# Minibinder variants against a Burkholderia antitoxin Xre/MbcA/ParS-like toxin-binding domain-containing protein

Target: MIELEQYYGGDESWEKFSSLFSKYIDLPEVKELAADLNGHIDLAYTIYWVAGPKSAKKWIDSNVPALDGIRPVDCVNDPELVKRLRECLMRMPS

Starting binder: GLSKFLQKLLNQVKREPKIDYNYYKFKMDNNIFEFPEGLSEEEKIKEILKSDIEIKAEAYGASEEEKKEAMAHVDEIAKIILEAQ

Co-folded model of the target and the binder:
């Protein structure tokens, strides 16, 4: 029981999930997203894939119901909101 | 029993399936996922779910057997998601 929760805590699961998308790290679109996301490059390349290349910039400015209507761009300066954004992305179908 | 991989998927959708429906609807409404012509909403959800199982199996290191097990439950999971709308 403790191993399941500890073992799959957000940080470890996030690293495994997001690493699939690190191949996009050098794309101009991803660098632009990272600047909008307070330099969180891992959020940027993950959002690029999960929300789609064409929709990612729109999505980070939208009110996301799973984030209680908060925008992804408004999450990035609060460590607890960053965790919620990561969990949101891991739950979204890819 | 069910594998950890499949159990995690089932627990997620059974707990708050409206959240999952909203994500699937986002993918459908914004043309993020390309579908064969003529698919129903349920069939579109199944296509997205199959893609998700592929990605998550790779991310979390699920075996081919675990992935096949999850694929065998696509109809059940899609129904839970669709019924939550």
């Amino acid at each position: 029981m403790i191993e399941l929760e500890q073992y799959y805590g957000g940080d470890e699961s996030w690293e495994k999930f997001s690493s699939l998308f690190s191949k996009y790290i050098d794309l101009p679109e991803v660098k632009e997203l990272a600047a909008d996301l307070n330099g969180h490059i891992d959020l940027a390349y993950t959002i690029y894939w999960v929300a789609g290349p064409k929709s990612a910039k729109k999505w980070i400015d939208s009110n996301v119901p799973a984030l209680d209507g908060i925008r992804p761009v408004d999450c990035v300066n609060d460590p607890e909101l960053v965790k919620r954004l990561r969990e949101c992305l891991m739950r979204m179908p890819s | 029993g069910l594998s950890k991989f499949l159990q995690k998927l089932l627990n997620q959708v059974k707990r708050e399936p409206k959240i999952d429906y909203n994500y699937y609807k986002f993918k459908m409404d914004n043309n993020i996922f390309e579908f064969p012509e003529g698919l129903s909403e349920e069939e579109k959800i199944k296509e997205i779910l199959k893609s998700d199982i592929e990605i998550k199996a790779e991310a979390y290191g699920a075996s081919e057997e675990e992935k096949k097990e999850a694929m065998a439950h696509v109809d059940e999971i899609a129904k839970i998601i669709l019924e939550a709308q």

The site comprised the end of the target chain, Met90 to Ser94, and helical patches around Phe17, Leu20, Ala51 and Trp59. The 85-residue binder met it mainly through helices 2 and 3. Every structure and binding effect described here was computed, not measured.

## 1. Arginine in place of Lys56

Binder Lys56, in helix 3, hydrogen-bonded to the target backbone at Met90 and Met92. With arginine introduced, predicted binding was far looser. No reliable pose emerged, perhaps because the broad guanidinium group fitted poorly against that backbone.

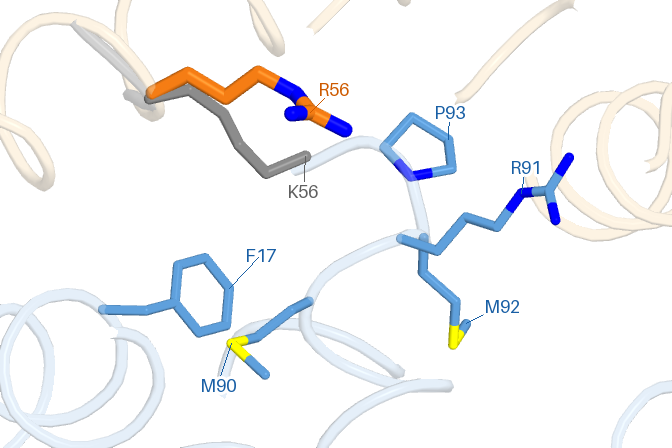
Arginine (orange) in place of Lys56 (gray), overlaid on the earlier pose, with target Phe17 and Met90 to Pro93 in blue. In every panel, a dashed line is a polar contact in that particular model; the text goes by what most predictions agree on, which may be fewer bonds.

## 2. Tyrosine in place of Ile55

Binder Ile55, in helix 3, rested against target Ser94. For tyrosine, the model expected binding to fall sharply. The binder docked differently, with the ring on target Pro93, suggesting too little room in the original arrangement.

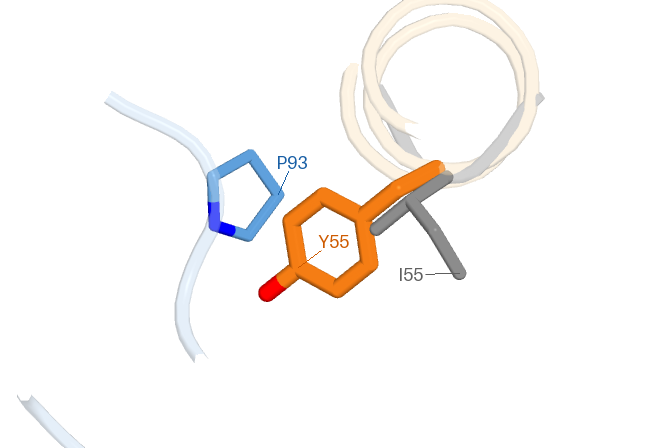
Tyrosine in place of Ile55 by target Pro93, with the old binder overlaid on the new pose.

## 3. Asparagine in place of Lys27

Binder Lys27, in helix 2, hydrogen-bonded to the backbone of target Val50 and Pro93 and lay against that proline. Benchmarked against the working design, the asparagine variant ranked far lower for predicted binding. It could not be placed confidently; the short amide probably could not bridge both sites.

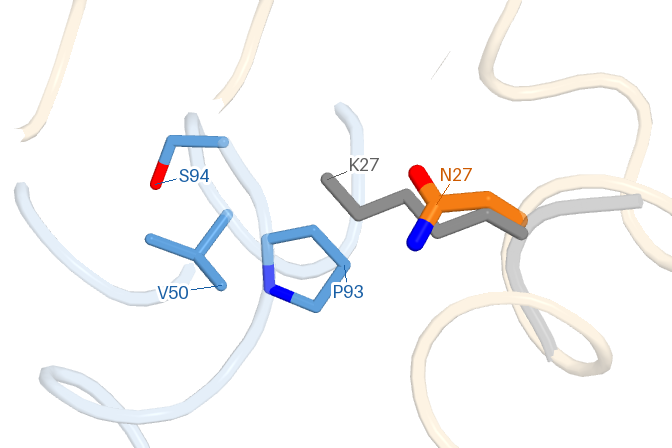
Asparagine in place of Lys27, overlaid on the earlier pose near target Val50 and Pro93.

## 4. Arginine in place of Asn30

Binder Asn30, in helix 2, only grazed target Ser55. Arginine was a predicted loss for binding. Its positive charge sat near target Lys58, a likely repulsion, and binder Tyr60 lost contact with target Phe17.

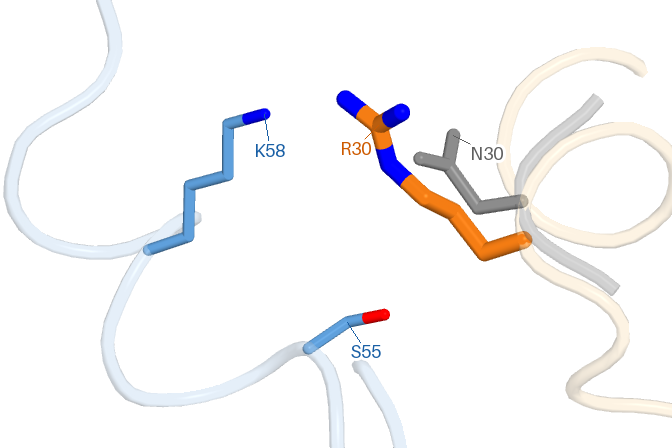
Arginine in place of Asn30, with target Ser55 and Lys58.

## 5. Valine in place of Phe26

Binder Phe26, in helix 2, nestled against target Ala51 and Trp59. Introducing valine gave much looser modelled binding. No dependable pose remained, presumably because valine was too small to cover this hydrophobic patch.

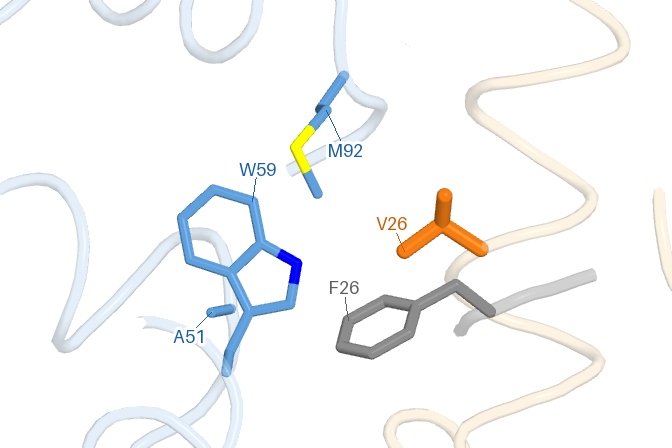
Valine in place of Phe26, with target Ala51, Trp59 and Met92.

## 6. Glutamine in place of Lys56

Binder Lys56 offered a charged amine to the backbone of target Met90 and Met92. For glutamine, binding was expected to drop steeply. The pose changed, leaving glutamine against target Pro93. A shorter, neutral donor apparently could not replace lysine.

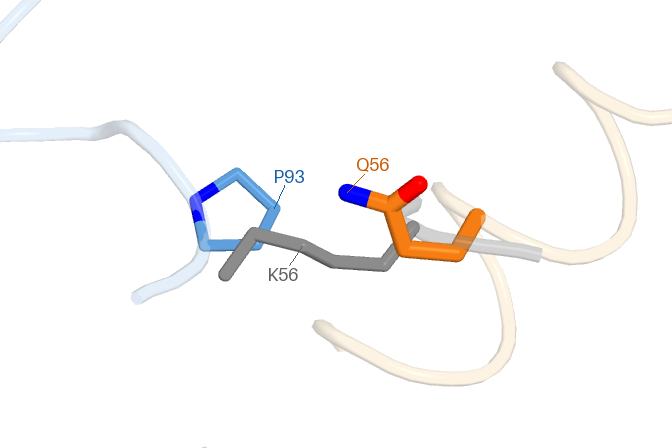
Glutamine in place of Lys56 by target Pro93, with the old binder overlaid on the new pose.

## 7. Aspartate in place of Gln12

Binder Gln12, in helix 1, touched target Arg91 and hydrogen-bonded to it through the binder backbone. The aspartate variant ranked below the working design for predicted binding. Both interactions persisted, so the contacts did not explain the decline.

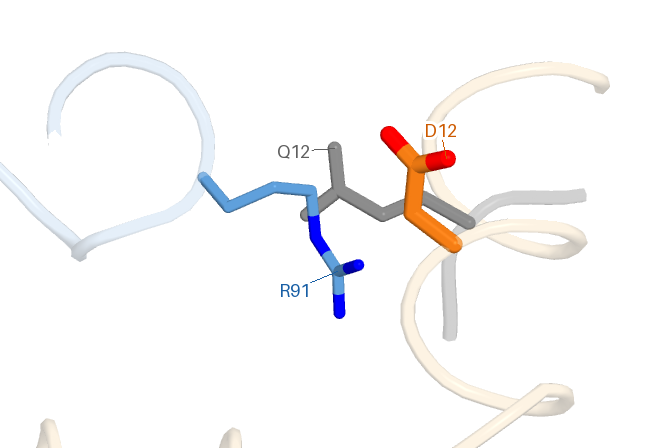
Aspartate in place of Gln12, with target Arg91.

## 8. Methionine in place of Lys27

Binder Lys27 bridged the backbone of target Val50 and Pro93. Methionine was a large computed loss for binding. The pose became uncertain. Methionine has much of lysine's reach but no amine, which pointed to the missing charge and hydrogen bonds.

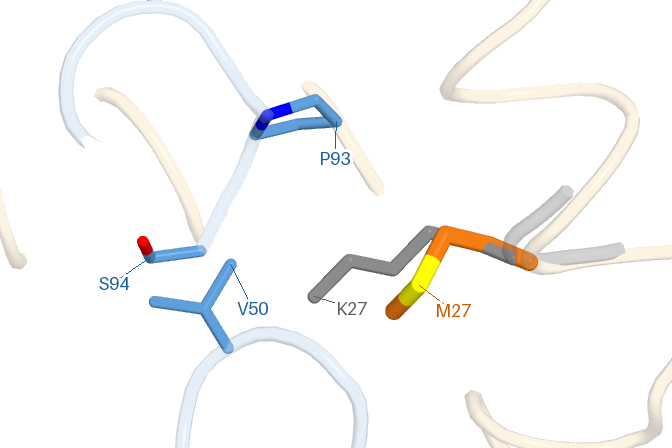
Methionine in place of Lys27, overlaid on the earlier pose near target Val50 and Pro93.

## 9. Threonine in place of Ile55

Binder Ile55 presented a nonpolar surface to target Ser94. With threonine introduced, predicted binding was tighter. Threonine kept the contact and added a hydrogen bond to that serine's backbone, so its small, polar side chain probably suited the chain end better. This variant became the working design.

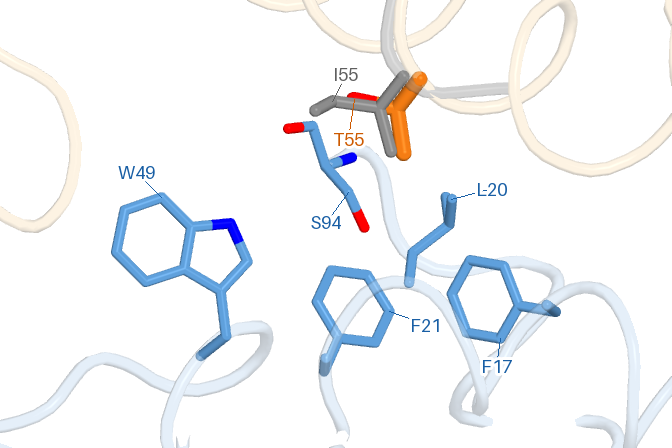
Threonine in place of Ile55, with target Phe17, Leu20, Phe21, Trp49 and Ser94.

## 10. Leucine in place of Phe35

Binder Phe35, in a loop, had no lasting contact with the target. For leucine, the model expected binding to rise. Leucine made no lasting contact either, but binder Phe33 now met target Ser94, possibly because the loop settled differently. The mutation was carried forward.

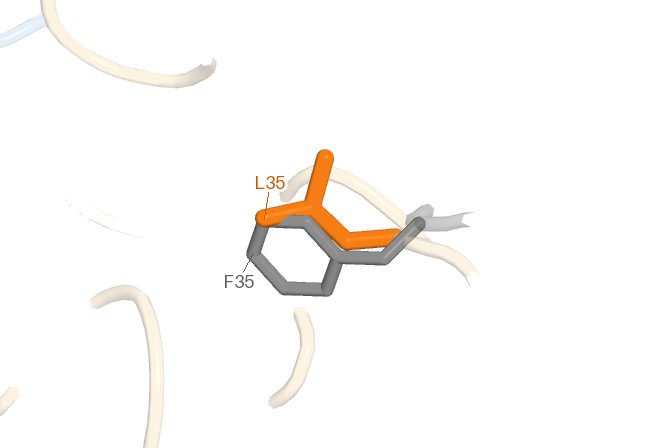
Leucine in place of Phe35, with no target residue close enough to draw.

## 11. Histidine in place of Lys27

Binder Lys27 still bonded to the backbone of target Val50 and Pro93. Against the working design, the histidine variant ranked lower for predicted binding. The ring touched Pro93 but made neither hydrogen bond, which likely outweighed a contact gained between binder Ile32 and target Ala51.

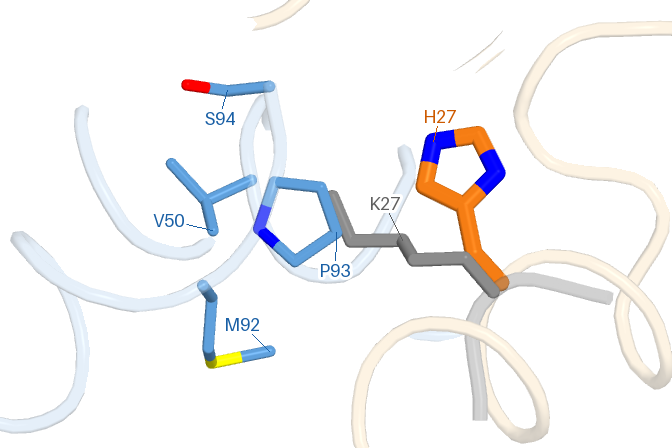
Histidine in place of Lys27, with target Val50 and Pro93.

## 12. Isoleucine in place of Tyr60

Binder Tyr60, in helix 3, lay across target Ser13, Lys16 and Phe17. Isoleucine was a heavy predicted loss for binding. No convincing pose was found; a short, branched side chain probably could not span that helix face.

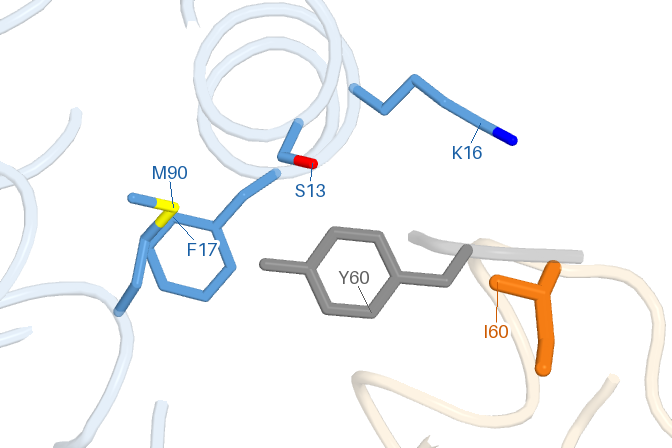
Isoleucine in place of Tyr60, with target Ser13, Lys16 and Phe17.

## 13. Glutamate in place of Arg15

Binder Arg15, in helix 1, just brushed target Leu4. Introducing glutamate made modelled binding far looser. Glutamate found no stable partner, the pose shifted, and target Arg91 lost its backbone hydrogen bonds with binder Gln12 and Glu16 and its contact with binder Ile19. Reversing the charge may have unsettled this region.

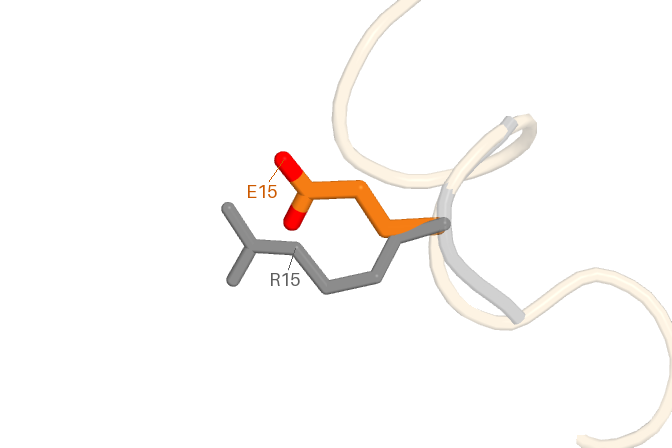
Glutamate in place of Arg15, with the old binder overlaid on the new pose and no target residue in range.

## 14. Leucine in place of Tyr23

Binder Tyr23, in helix 2, touched target Ala66, Cys88, Arg91, Met92 and Pro93. For leucine, binding was expected to rise. Of these partners, leucine kept only Arg91 and Met92. Binder Glu16 and Ile19 left target Arg91, the former hydrogen-bonding and packing with target Tyr7, the latter reaching target Ile2. The smaller side chain may have allowed a better overall fit, and it joined the working design.

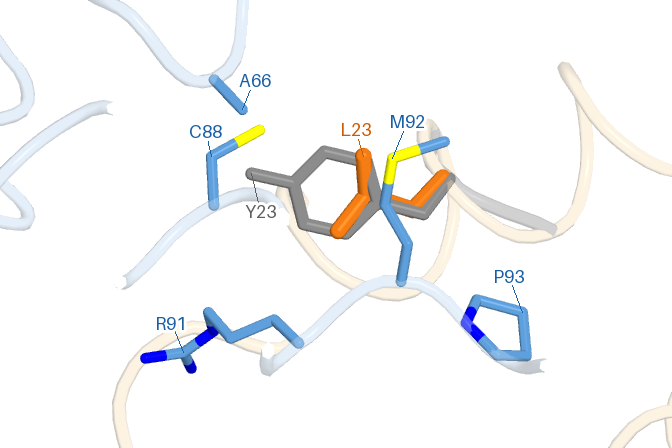
Leucine in place of Tyr23, with target Ala66, Cys88 and Arg91 to Pro93.

## 15. Isoleucine in place of Lys56

Binder Lys56 by now touched target Phe17 besides bonding to the Met90 and Met92 backbone. The isoleucine variant ranked far below the working design for predicted binding. It had no reliable pose, plausibly because isoleucine lacks both reach and a side-chain donor.

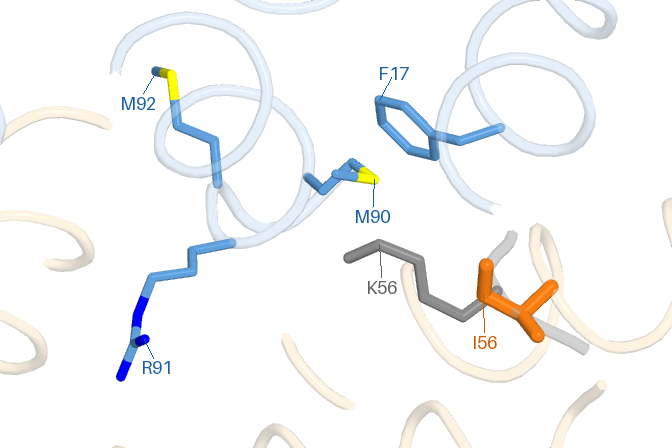
Isoleucine in place of Lys56, overlaid on the earlier pose near target Phe17, Met90 and Met92.

## 16. Serine in place of Asp52

Binder Asp52, in helix 3, touched target Pro93 and hydrogen-bonded to the Ser94 backbone. Serine was a predicted loss for binding. It kept only the proline contact, probably being too short for the bond. Binder Lys56 also lost target Phe17 and its Met92 bond, and binder Tyr60 lost target Ser13.

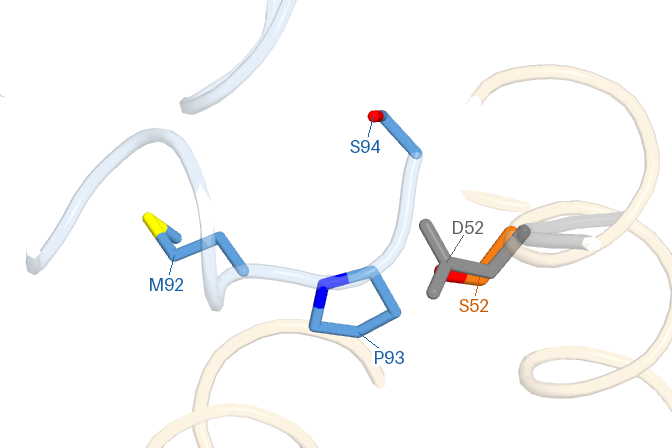
Serine in place of Asp52, with target Met92 to Ser94.

## 17. Phenylalanine in place of Ala59

Binder Ala59, in helix 3, sat against target Phe17 and Leu20. With phenylalanine introduced, computed binding was looser. The residue traded Leu20 for packing and a backbone hydrogen bond with target Lys16. Despite new contacts elsewhere, binder Lys56 lost target Phe17 and binder Tyr60 lost target Ser13 and Lys16, suggesting that the ring crowded its neighbors.

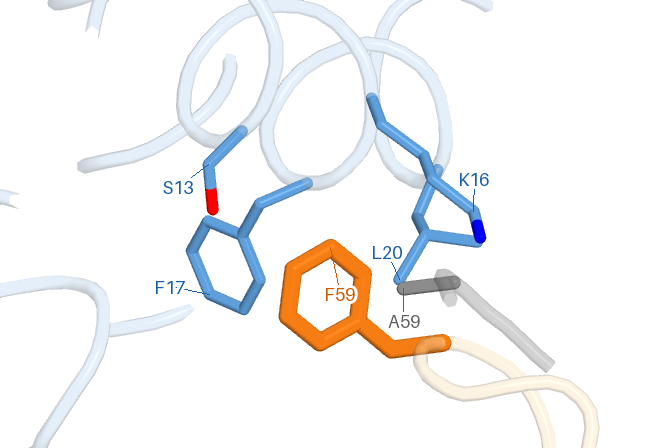
Phenylalanine in place of Ala59, with target Ser13, Lys16, Phe17 and Leu20.

## 18. Lysine in place of Leu23

Binder Leu23 leaned on target Arg91 and Met92. For lysine, the model expected binding to fall sharply. Lysine kept both contacts and added target Pro93, but binder Asp20 lost its salt bridge to target Arg91, and binder Glu16 and Ile19 lost some packing. A positive charge beside that arginine was the likely cause.

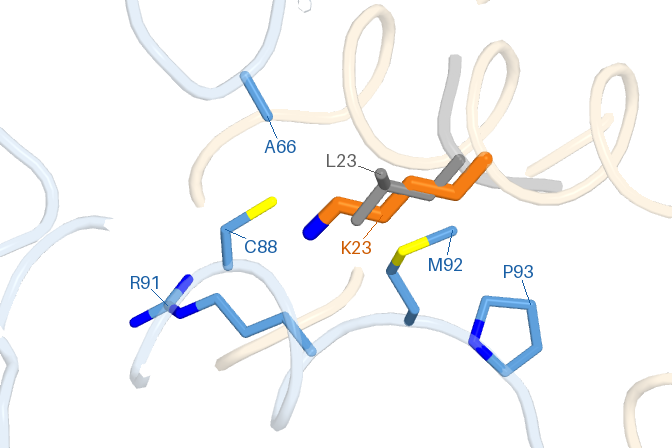
Lysine in place of Leu23, with target Arg91 to Pro93.

## The final design and the target's preferences

The best design carried threonine in place of Ile55, leucine in place of Phe35 and leucine in place of Tyr23. Its interface was confidently modelled, and its predicted binding was far better than the starting binder's.

Final binder: GLSKFLQKLLNQVKREPKIDYNLYKFKMDNNIFELPEGLSEEEKIKEILKSDIETKAEAYGASEEEKKEAMAHVDEIAKIILEAQ

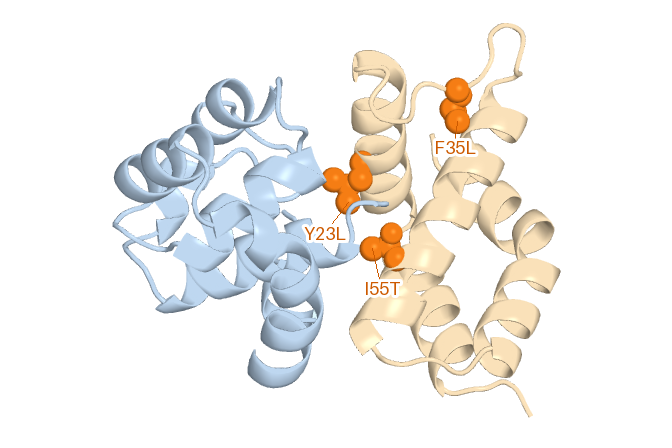
The final complex, with the target pale blue, the binder pale orange and the mutated side chains as orange spheres.

The predictions favored a binder that hydrogen-bonds to the backbone at the end of the target chain, using lysines at binder positions 27 and 56, aspartate at 52 and a small, polar threonine at 55. On either side they favored aromatic rings, with binder Phe26 against target Ala51 and Trp59 and binder Tyr60 against target Ser13, Lys16 and Phe17. They also preferred a small alanine at binder position 59, leucine at loop position 35, and leucine at 23, beside the salt bridge from binder Asp20 to target Arg91.

They disfavored every replacement tried for the two lysines, smaller side chains at binder positions 26, 52 and 60, bulky rings at 55 and 59, positive charge at 23 and 30, and negative charge at 12 and 15.